# Side-chain changes in a minibinder against a PadR domain protein

The target was the transcription regulator PadR N-terminal domain-containing protein.

Target sequence: MPRQRDRVGWAEPALLILASLADGPKHGYAITKDVEEQTSIRLGPGTLYAAIARLEERGLVAPLDEDERRRPYRLTAQGQTVLDDKLRAMARFARTGLTRLGVANA

Starting binder sequence: MTRAERKARAERILTSLARRSVVLHKLKDAAERAGDTERAARLQRQAYDIDRQWDEVGAWAERQGFDAPLFLDRPYEQ

Modelled complex:
């Protein structure tokens, strides 16, 4: 069956990483475990770090301390704003969908 | 080996595996774009094997109580 990874459209690595960092800084391994625990999606290191690199390039994540290579990643203020906007849009869409299903099921 | 030495070794291994995974995935993507499906498949298998090793060493390090700050720099940089 032709299926992209586990969660089409809702599981893009960038969104998963931003959401994982919302409750605090994490190293890449911790991000992978958190995402798997919350969504059952496994982000391997290649996919994970390519997405982190793009997020960092866009100013949405940063290392906790710019002078130390081994510090965890964190959301920037811009990253928090982008995540909040995306989550609110998704919540509105989900609410519409569940309402439509609830009329069908109720 | 001391606890500090084991921690440092685990860090080096995890960093090396992550860097190799990044490279393998980039090469796999390039092979796919070129239509070289046999090469892409080989690279995918190599990448999966590296990713599995990364998971195993990471899990071992967690069981040792090595905290998350010890695992990573930016493996996508040289």
């Amino acid at each position: 069956m032709p299926r992209q990874r586990d969660r089409v459209g809702w599981a893009e690595p960038a969104l998963l990483i931003l959401a994982s960092l919302a409750d605090g800084p994490k190293h890449g391994y911790a991000i992978t475990k958190d995402v798997e625990e919350q969504t059952s999606i496994r982000l391997g290191p290649g996919t994970l770090y390519a997405a982190i690199a793009r997020l960092e390039e866009r100013g949405l994540v940063a290392p906790l301390d710019e002078d130390e290579r081994r510090r965890p990643y964190r959301l920037t203020a811009q990253g928090q704003t982008v995540l909040d906007d995306k989550l609110r849009a998704m919540a509105r869409f989900a609410r519409t969908g569940l309402t439509r299903l609830g009329v069908a099921n109720a | 080996m001391t606890r500090a030495e084991r921690k440092a070794r685990a860090e080096r291994i995890l960093t090396s595996l992550a860097r190799r995974s990044v490279v393998l995935h980039k090469l796999k993507d390039a092979a796919e774009r070129a239509g070289d499906t046999e090469r892409a498949a080989r690279l995918q298998r190599q990448a999966y094997d590296i990713d599995r090793q990364w998971d195993e060493v990471g899990a071992w390090a967690e069981r040792q109580g090595f905290d998350a700050p010890l695992f990573l720099d930016r493996p996508y940089e040289q």

Everything said here about binding, structures and outcomes alike, came from computational predictions rather than measurements.

## Trial 1: p.Ser21Met, p.Gly58Ile and p.Leu72Tyr

The variant combining p.Ser21Met, p.Gly58Ile and p.Leu72Tyr was predicted to bind about as strongly as the starting binder, which remained the working design.

In the binder's first helix, Ser21 had rested against target Pro45 and hydrogen-bonded to the backbone of target Gly46. Methionine, lacking a hydroxyl, simply leaned on that glycine. In the second helix, Ile58 brushed target Pro45 where glycine had brushed target Tyr29. Binder loop residue 72 left target Tyr49 for Gly28, Tyr29, Pro45 and Leu48. The binder also shifted, and its Trp54 lost contact with target Tyr29 and Thr32, so gains and losses may have cancelled.

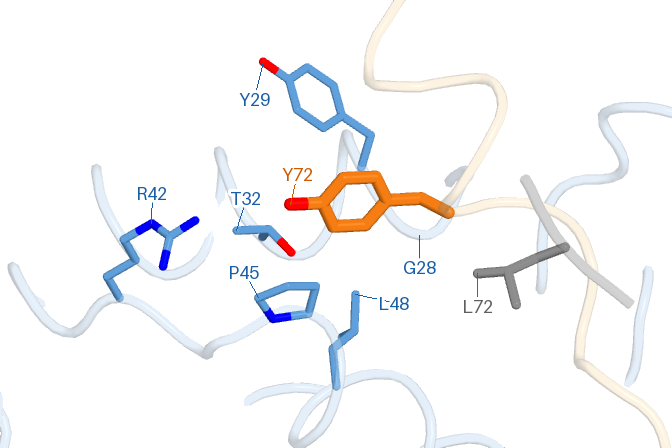
The p.Leu72Tyr site with the old binder laid onto the new pose, showing the old side chain in gray, the new in orange, and target residues including Tyr29, Pro45 and Leu48 in blue. Here and below, any dashes link polar atoms that lie close in one sampled model; the discussion ignores those that don't recur across predictions.

## Trial 2: p.Val22Phe

The takeaway for p.Val22Phe was that predicted binding deteriorated. Valine, in the binder's first helix, had only grazed target Pro45, Gly46 and Tyr49. With phenylalanine, the binder could not be placed reliably. The ring may have needed more room than this spot offered, and valine stayed.

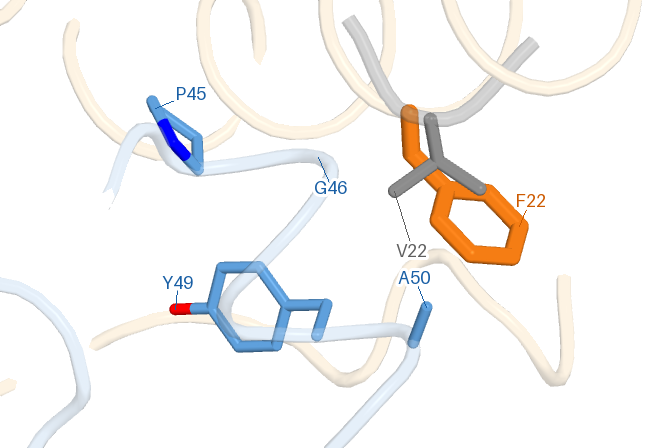
The p.Val22Phe change with target Pro45, Gly46, Tyr49 and Ala50.

## Trial 3: p.Leu72Tyr

Applied alone, p.Leu72Tyr yielded a binder computed to be roughly equivalent to the working design. Leucine had sat against target Tyr49, which the new tyrosine hardly reached. Next door, binder Asp73 gained contact with target His27 and hydrogen bonds to target Tyr49 and the Gly28 backbone. The loop seemed able to trade one attachment for another, and the change was not kept.

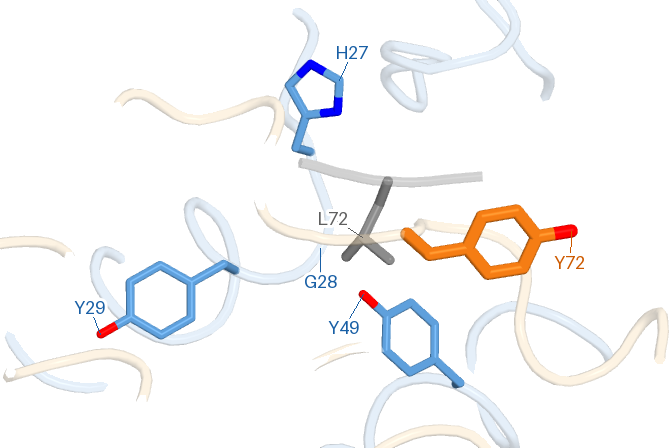
The p.Leu72Tyr change with target His27, Gly28, Tyr29 and Tyr49.

## Trial 4: p.Asp73Asn

The modelled outcome of p.Asp73Asn for target engagement was essentially no change. The binder's loop aspartate had skimmed target Arg69 and Tyr73. Neutral asparagine settled against both and against target Arg71, forming hydrogen bonds with the backbones of those arginines. The richer contacts brought no clear advantage, perhaps because exposed hydrogen bonds largely replace bonds to water. Asp73 was retained.

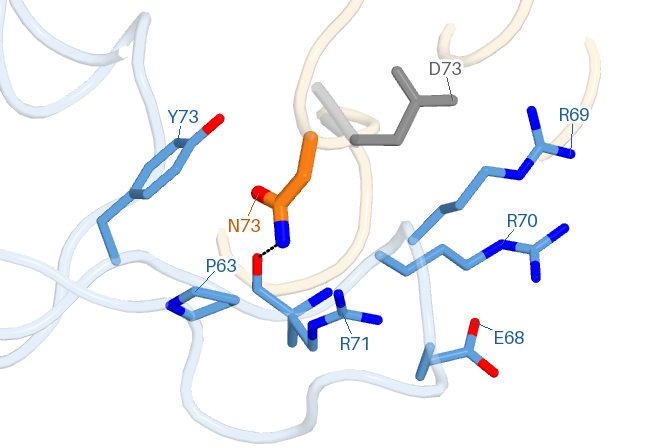
The p.Asp73Asn change with target residues including Arg69, Arg71 and Tyr73.

## Trial 5: p.Arg74Glu

When p.Arg74Glu was introduced, the predicted verdict for binding was impairment. In the binder's loop, Arg74 had formed a salt bridge with target Glu56 and lain against target Tyr73. The variant had no dependable bound structure. Reversing the charge probably turned attraction to Glu56 into repulsion, and the working design kept its arginine.

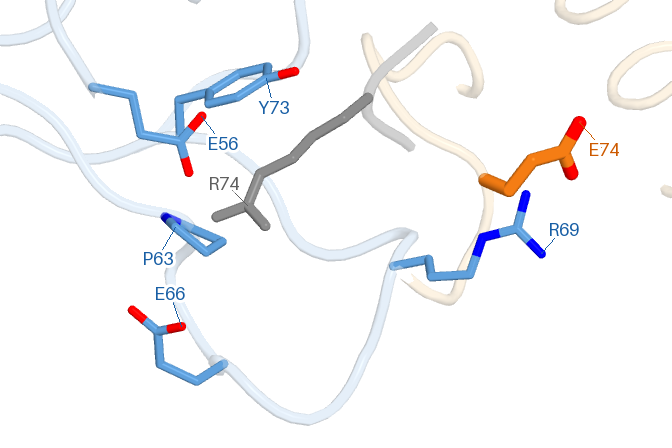
The p.Arg74Glu variant laid onto the earlier design's pose, with target residues including Glu56 and Tyr73.

## Trial 6: p.Phe71Ile

For p.Phe71Ile, the computed binding call was about level with the working design. The binder's loop phenylalanine had contacted target His27, whereas isoleucine met target Tyr49. One nonpolar contact apparently substituted for another, suggesting that an aromatic ring was not essential here. The change was not carried forward.

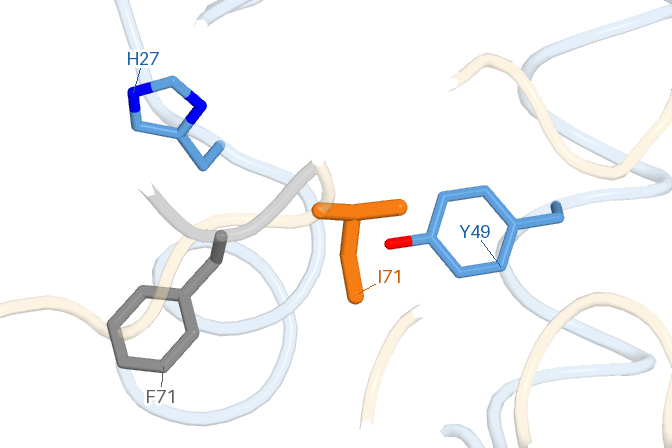
The p.Phe71Ile change with target His27 and Tyr49.

## Trial 7: p.Asp51Leu

The p.Asp51Leu variant was predicted to bind less strongly and was dropped. Asp51, in the binder's second helix, had rested on target Pro45. Leucine might seem a natural partner for a proline ring, yet the resulting complex was too uncertain to interpret. A small polar side chain may have better suited the backbone of this target region.

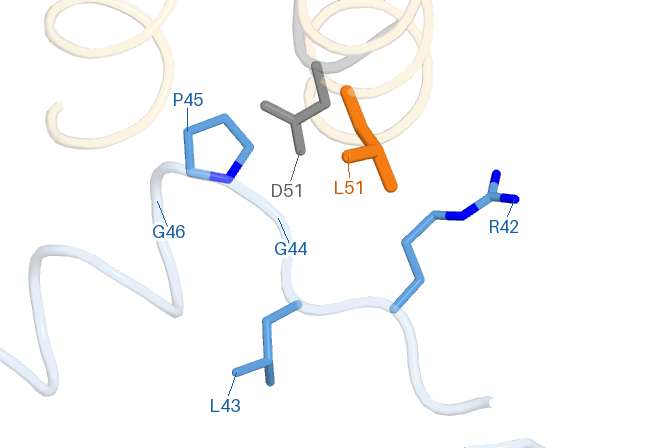
The p.Asp51Leu change with the target stretch from Arg42 to Gly46.

## Trial 8: p.Asp55Phe

The takeaway for p.Asp55Phe was that predicted binding improved, and the variant became the working design.

Aspartate, in the binder's second helix, had formed a salt bridge with target Arg42. Phenylalanine instead spread across the target loop at Arg42, Leu43 and Gly44. A broad ring can cover both backbone and the hydrocarbon stem of an arginine, which plausibly outweighed the lost charge pair. Elsewhere, binder Asp73 gained contact with target Tyr73, while binder Ala18 eased away from target Tyr49.

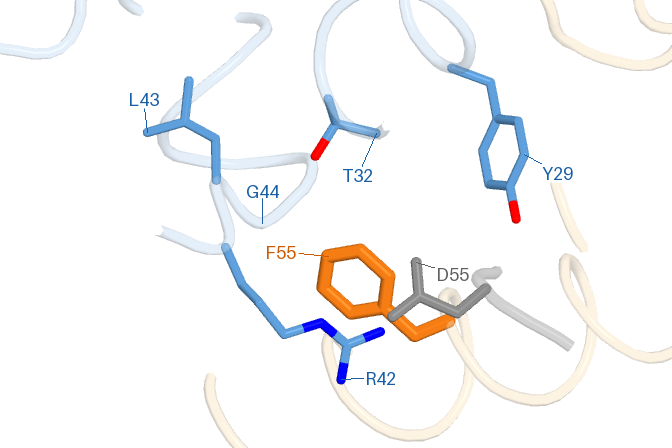
The p.Asp55Phe change with target residues including Arg42, Leu43 and Gly44.

## Trial 9: p.Ala18Val

Applied to the new working design, p.Ala18Val yielded a looser binder in the predictions. Alanine, in the first helix, had made only light contact with target Pro45 and Tyr49, and valine pressed against both. However, binder Asp73 lost its contact and backbone hydrogen bond with target Tyr73. Extra bulk in one place may have disturbed the fit in another. Ala18 stayed.

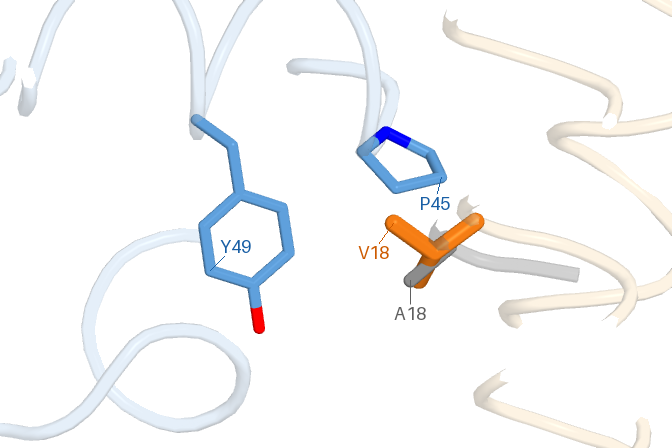
The p.Ala18Val change with target Pro45 and Tyr49.

## Trial 10: p.Phe55Val

The computed outcome of p.Phe55Val for target engagement was a large loss. The binder's ring had covered target Arg42, Leu43 and Gly44, and with valine no convincing arrangement emerged. Hydrophobicity alone was apparently insufficient: a short, branched side chain probably offered neither phenylalanine's reach nor the original aspartate's charge pairing. Phe55 was kept.

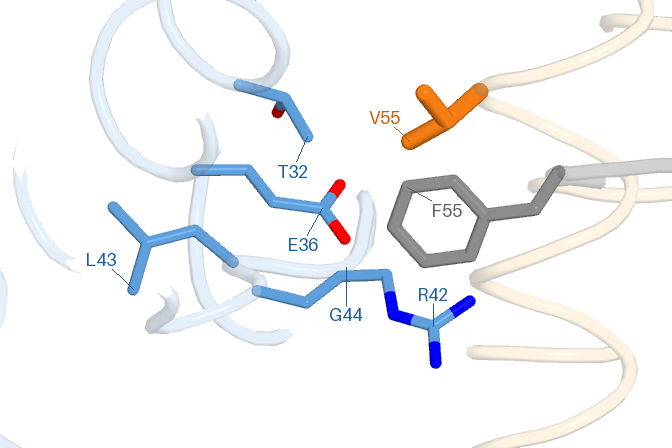
The p.Phe55Val change with target residues including Arg42, Leu43 and Gly44.

## Trial 11: p.Asp51Tyr, p.Phe55Asn and p.Glu62Leu

When p.Asp51Tyr, p.Phe55Asn and p.Glu62Leu were introduced together, the predicted verdict was severe impairment of binding, and none was kept.

All lay in the binder's second helix. Asp51 had contacted target Pro45, Phe55 had covered target Arg42 through Gly44, and Glu62 had leaned on target Tyr29 while forming a salt bridge with target Lys33. The variant's placement was unreliable. Losing the ring and the charge pair could both have mattered, but the individual effects could not be separated.

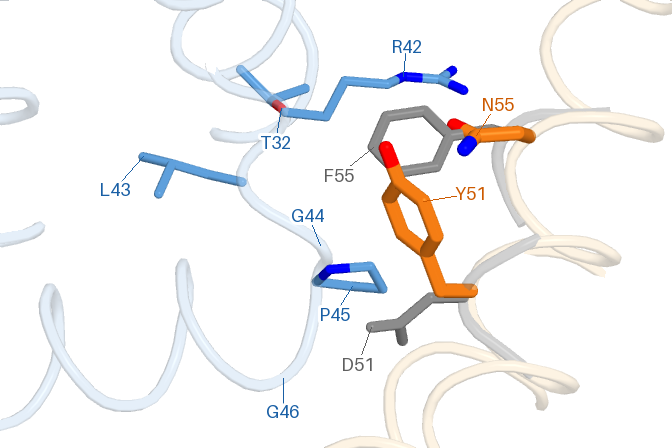
The p.Asp51Tyr and p.Phe55Asn changes, with the variant laid onto the earlier design's pose beside target Thr32 and Arg42 through Gly46.

## Trial 12: p.Leu72Gln

For p.Leu72Gln, the predicted binding call was roughly unchanged from the working design. The backbone of binder Leu72 had hydrogen-bonded to target Tyr49, while glutamine only brushed target Tyr49 and Arg69. Binder Ala18 regained its contact with target Tyr49. Tolerance of a polar replacement suggested that the loop leucine's side chain contributed little, though it stayed in place.

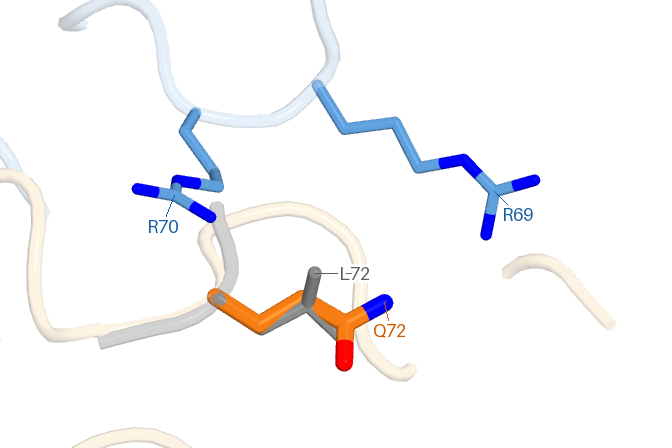
The p.Leu72Gln change with target Arg69 and Arg70.

## Trial 13: p.Trp54Lys

The p.Trp54Lys variant was expected to bind far less strongly. From the binder's second helix, tryptophan had spanned target Tyr29, Thr32 and Pro45. With lysine, no trustworthy complex was obtained. A thin, charged chain was probably a poor substitute for a wide ring on this largely nonpolar patch, and Trp54 remained.

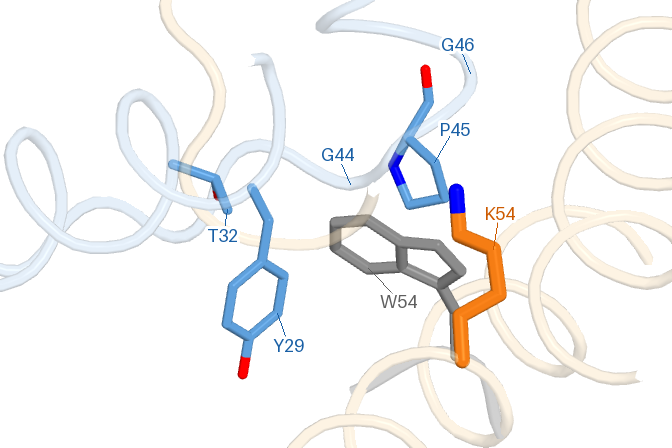
The p.Trp54Lys variant laid onto the earlier design's pose, with target residues including Tyr29, Thr32 and Pro45.

## Trial 14: p.Ala59Met, p.Glu62Asp and p.Ala68Ile

The takeaway for p.Ala59Met, p.Glu62Asp and p.Ala68Ile was that modelled binding deteriorated sharply. The set was discarded.

In the binder's second helix, Met59 made a backbone hydrogen bond to target Tyr29, which alanine had only grazed. The shorter Asp62 preserved the salt bridge to target Lys33 but lost glutamate's contact with target Tyr29. Binder loop residue 68 stayed peripheral, skimming target Tyr29 and Arg70 as well as His27. The binder shifted, its Phe55 exchanging target Gly44 for Glu36 and its Phe71 leaving target Tyr29. A poorer fit around that tyrosine may have contributed, but no single change could be blamed.

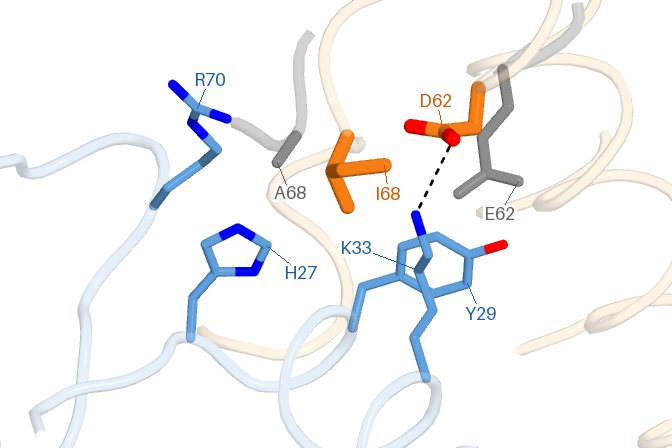
The p.Glu62Asp and p.Ala68Ile changes with target His27, Tyr29, Lys33 and Arg70.

## Trial 15: p.His25Glu

Applied to this binder, p.His25Glu yielded tighter predicted binding and joined Phe55 in the working design.

Histidine, in the first helix, had rested on target Gly46. Glutamate kept that contact and also reached target Thr47, forming a hydrogen bond. A flexible hydrogen-bond acceptor plausibly suited this spot, although the whole binder moved too. Among other rearrangements, binder Glu62 gained a hydrogen bond to target Tyr29 and binder Glu11 lost its salt bridge with target Arg70, so the benefit may not have been purely local.

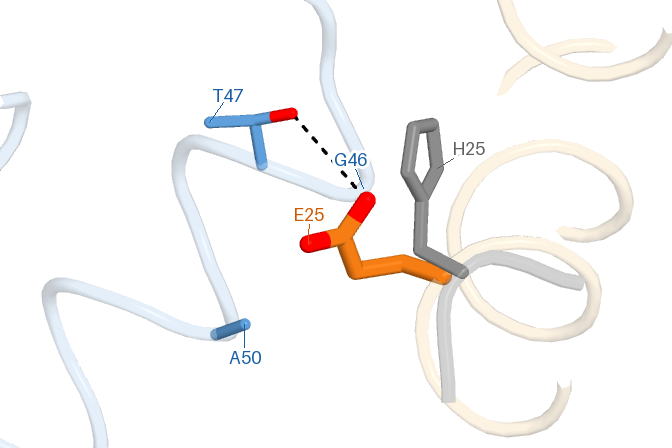
The p.His25Glu change with target Gly46, Thr47 and Ala50.

## Trial 16: p.Leu72Phe

The predicted outcome of p.Leu72Phe for target engagement was no appreciable change. The loop leucine had contacted target Pro45 and Tyr49, with a backbone hydrogen bond to the latter. Phenylalanine lay against target Tyr29 and Pro45 instead, and binder Asp29 gained a salt bridge with target Arg54. This position again seemed to swap partners without net benefit, and leucine stayed.

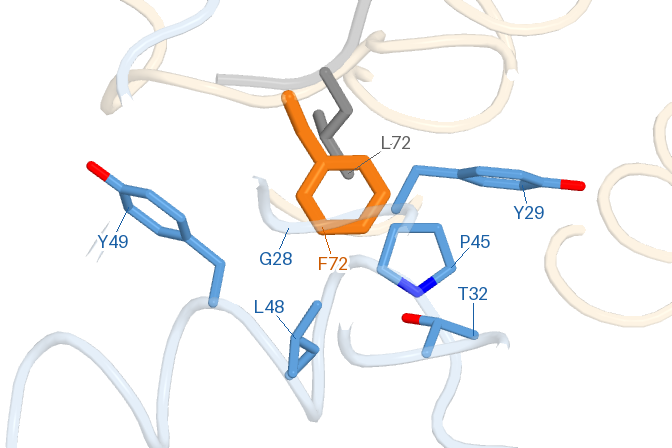
The p.Leu72Phe change with target residues including Tyr29, Pro45 and Tyr49.

## Trial 17: p.Val22Ala, p.Phe55Ile and p.Tyr76Met

With p.Val22Ala, p.Phe55Ile and p.Tyr76Met introduced, the computed verdict for binding was heavy impairment, and the working design stood.

On the binder's helices, Val22 had lightly touched target Pro45 and Gly46, while Phe55 had sat against target Thr32, Arg42 and Leu43. In its loop, Tyr76 had no consistent partner at this stage. The variant could not be positioned with confidence. Losing the ring at position 55 was a likely contributor, given the earlier valine result there, but this trial did not isolate it.

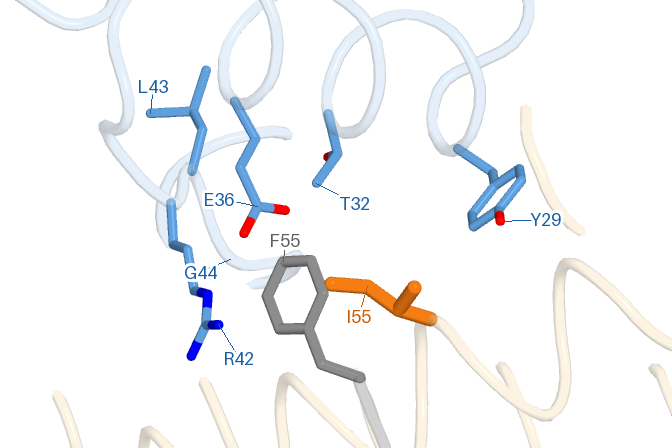
The p.Phe55Ile change with target residues including Thr32, Arg42 and Leu43.

## Trial 18: p.Ser21Gly, p.Lys28Ile and p.Phe71Met

For p.Ser21Gly, p.Lys28Ile and p.Phe71Met, the predicted binding call was a large improvement over the working design. All three were carried forward.

In the binder's first helix, Gly21 gave up serine's contact with target Pro45 and its hydrogen bond to the target Gly46 backbone, leaving only a faint touch on that glycine. Binder Lys28 and Phe71 had both lacked stable partners. Now Ile28, on the same helix, leaned on target Arg5, and Met71, in the loop, met target Tyr49. The binder shifted, restoring the salt bridge from its Glu11 to target Arg70, the contact of its Ala18 with target Tyr49, and that of its Phe55 with target Gly44.

Glycine may have given the helix room to settle, and removing lysine may have eased an approach to the target's positively charged N-terminal region. The credit, however, belonged to the combination.

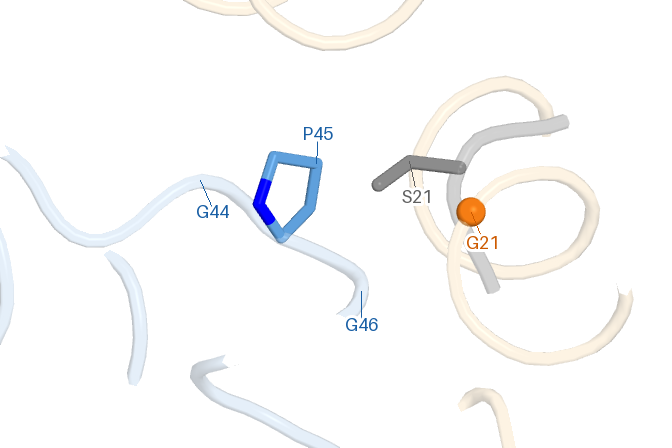
The p.Ser21Gly change with target Gly44, Pro45 and Gly46.

## Trial 19: p.Ile50Val, p.Leu70Phe and p.Leu72Ser

The variant with p.Ile50Val, p.Leu70Phe and p.Leu72Ser was predicted to bind less strongly and was not adopted.

Position 50, in the binder's second helix, grazed target Pro45 before and after. In the binder's loop, Leu70 had rested on target Tyr29, whereas Phe70 made a backbone hydrogen bond to target Arg70. Binder Leu72 had lain against that arginine, but serine only skimmed it and target Tyr49. Binder Arg74 also lost its contact with target Pro63 and its backbone hydrogen bond to target Tyr73, though binder Asp73 gained such a bond. Reduced nonpolar contact along the loop was a possible cause, with each change's share unknown.

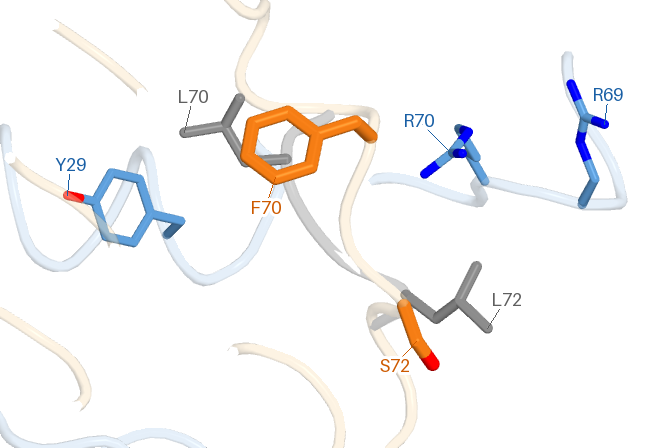
The p.Leu72Ser and p.Leu70Phe changes with target Tyr29, Arg69 and Arg70.

## The final design

The best design overall was the Trial 18 variant, carrying p.Ser21Gly, p.His25Glu, p.Lys28Ile, p.Asp55Phe and p.Phe71Met. It was predicted to bind far better than the start, and its interface was modelled with confidence.

Final binder sequence: MTRAERKARAERILTSLARRGVVLEKLIDAAERAGDTERAARLQRQAYDIDRQWFEVGAWAERQGFDAPLMLDRPYEQ

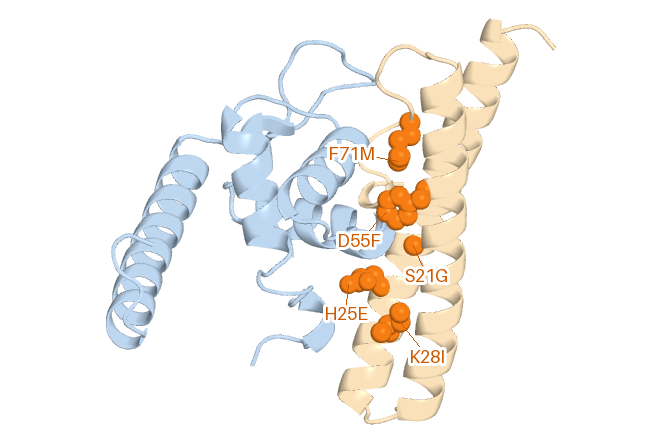
The whole final complex, with the target in pale blue, the binder in pale orange and the side chains that differ from the start as orange spheres.

## What this target wants from a binder

The predictions favored large aromatic side chains on the binder's second helix: Trp54 against target Tyr29, Thr32 and Pro45, and Phe55 over the target loop around Arg42. Lysine at 54 and valine at 55 were each very costly. On the same helix, aspartate was preferred to leucine at 51, and Glu62 reached both target Tyr29 and Lys33, although it was never changed alone.

On the first helix, the predictions favored modest side chains facing target Pro45, Gly46 and Tyr49. Enlarging binder Ala18 or Val22 hurt, and Gly21 belonged to the best combination. Farther along, glutamate was preferred to histidine at 25. In the final model, binder Glu25 and Asp29 formed salt bridges with target Arg3 and Arg5, while binder Glu32 and Ile28 also engaged that second arginine.

In the binder's loop, the predictions favored a positive charge at 74, opposite target Glu56, making glutamate there a choice to avoid. Positions 71 to 73 tolerated every single change tried, but none gave a clear gain, even when contacts multiplied. Overall, the favored binder kept its aromatic pair and loop arginine, avoided crowding along its first helix, and presented acidic side chains to the target's N-terminal arginines.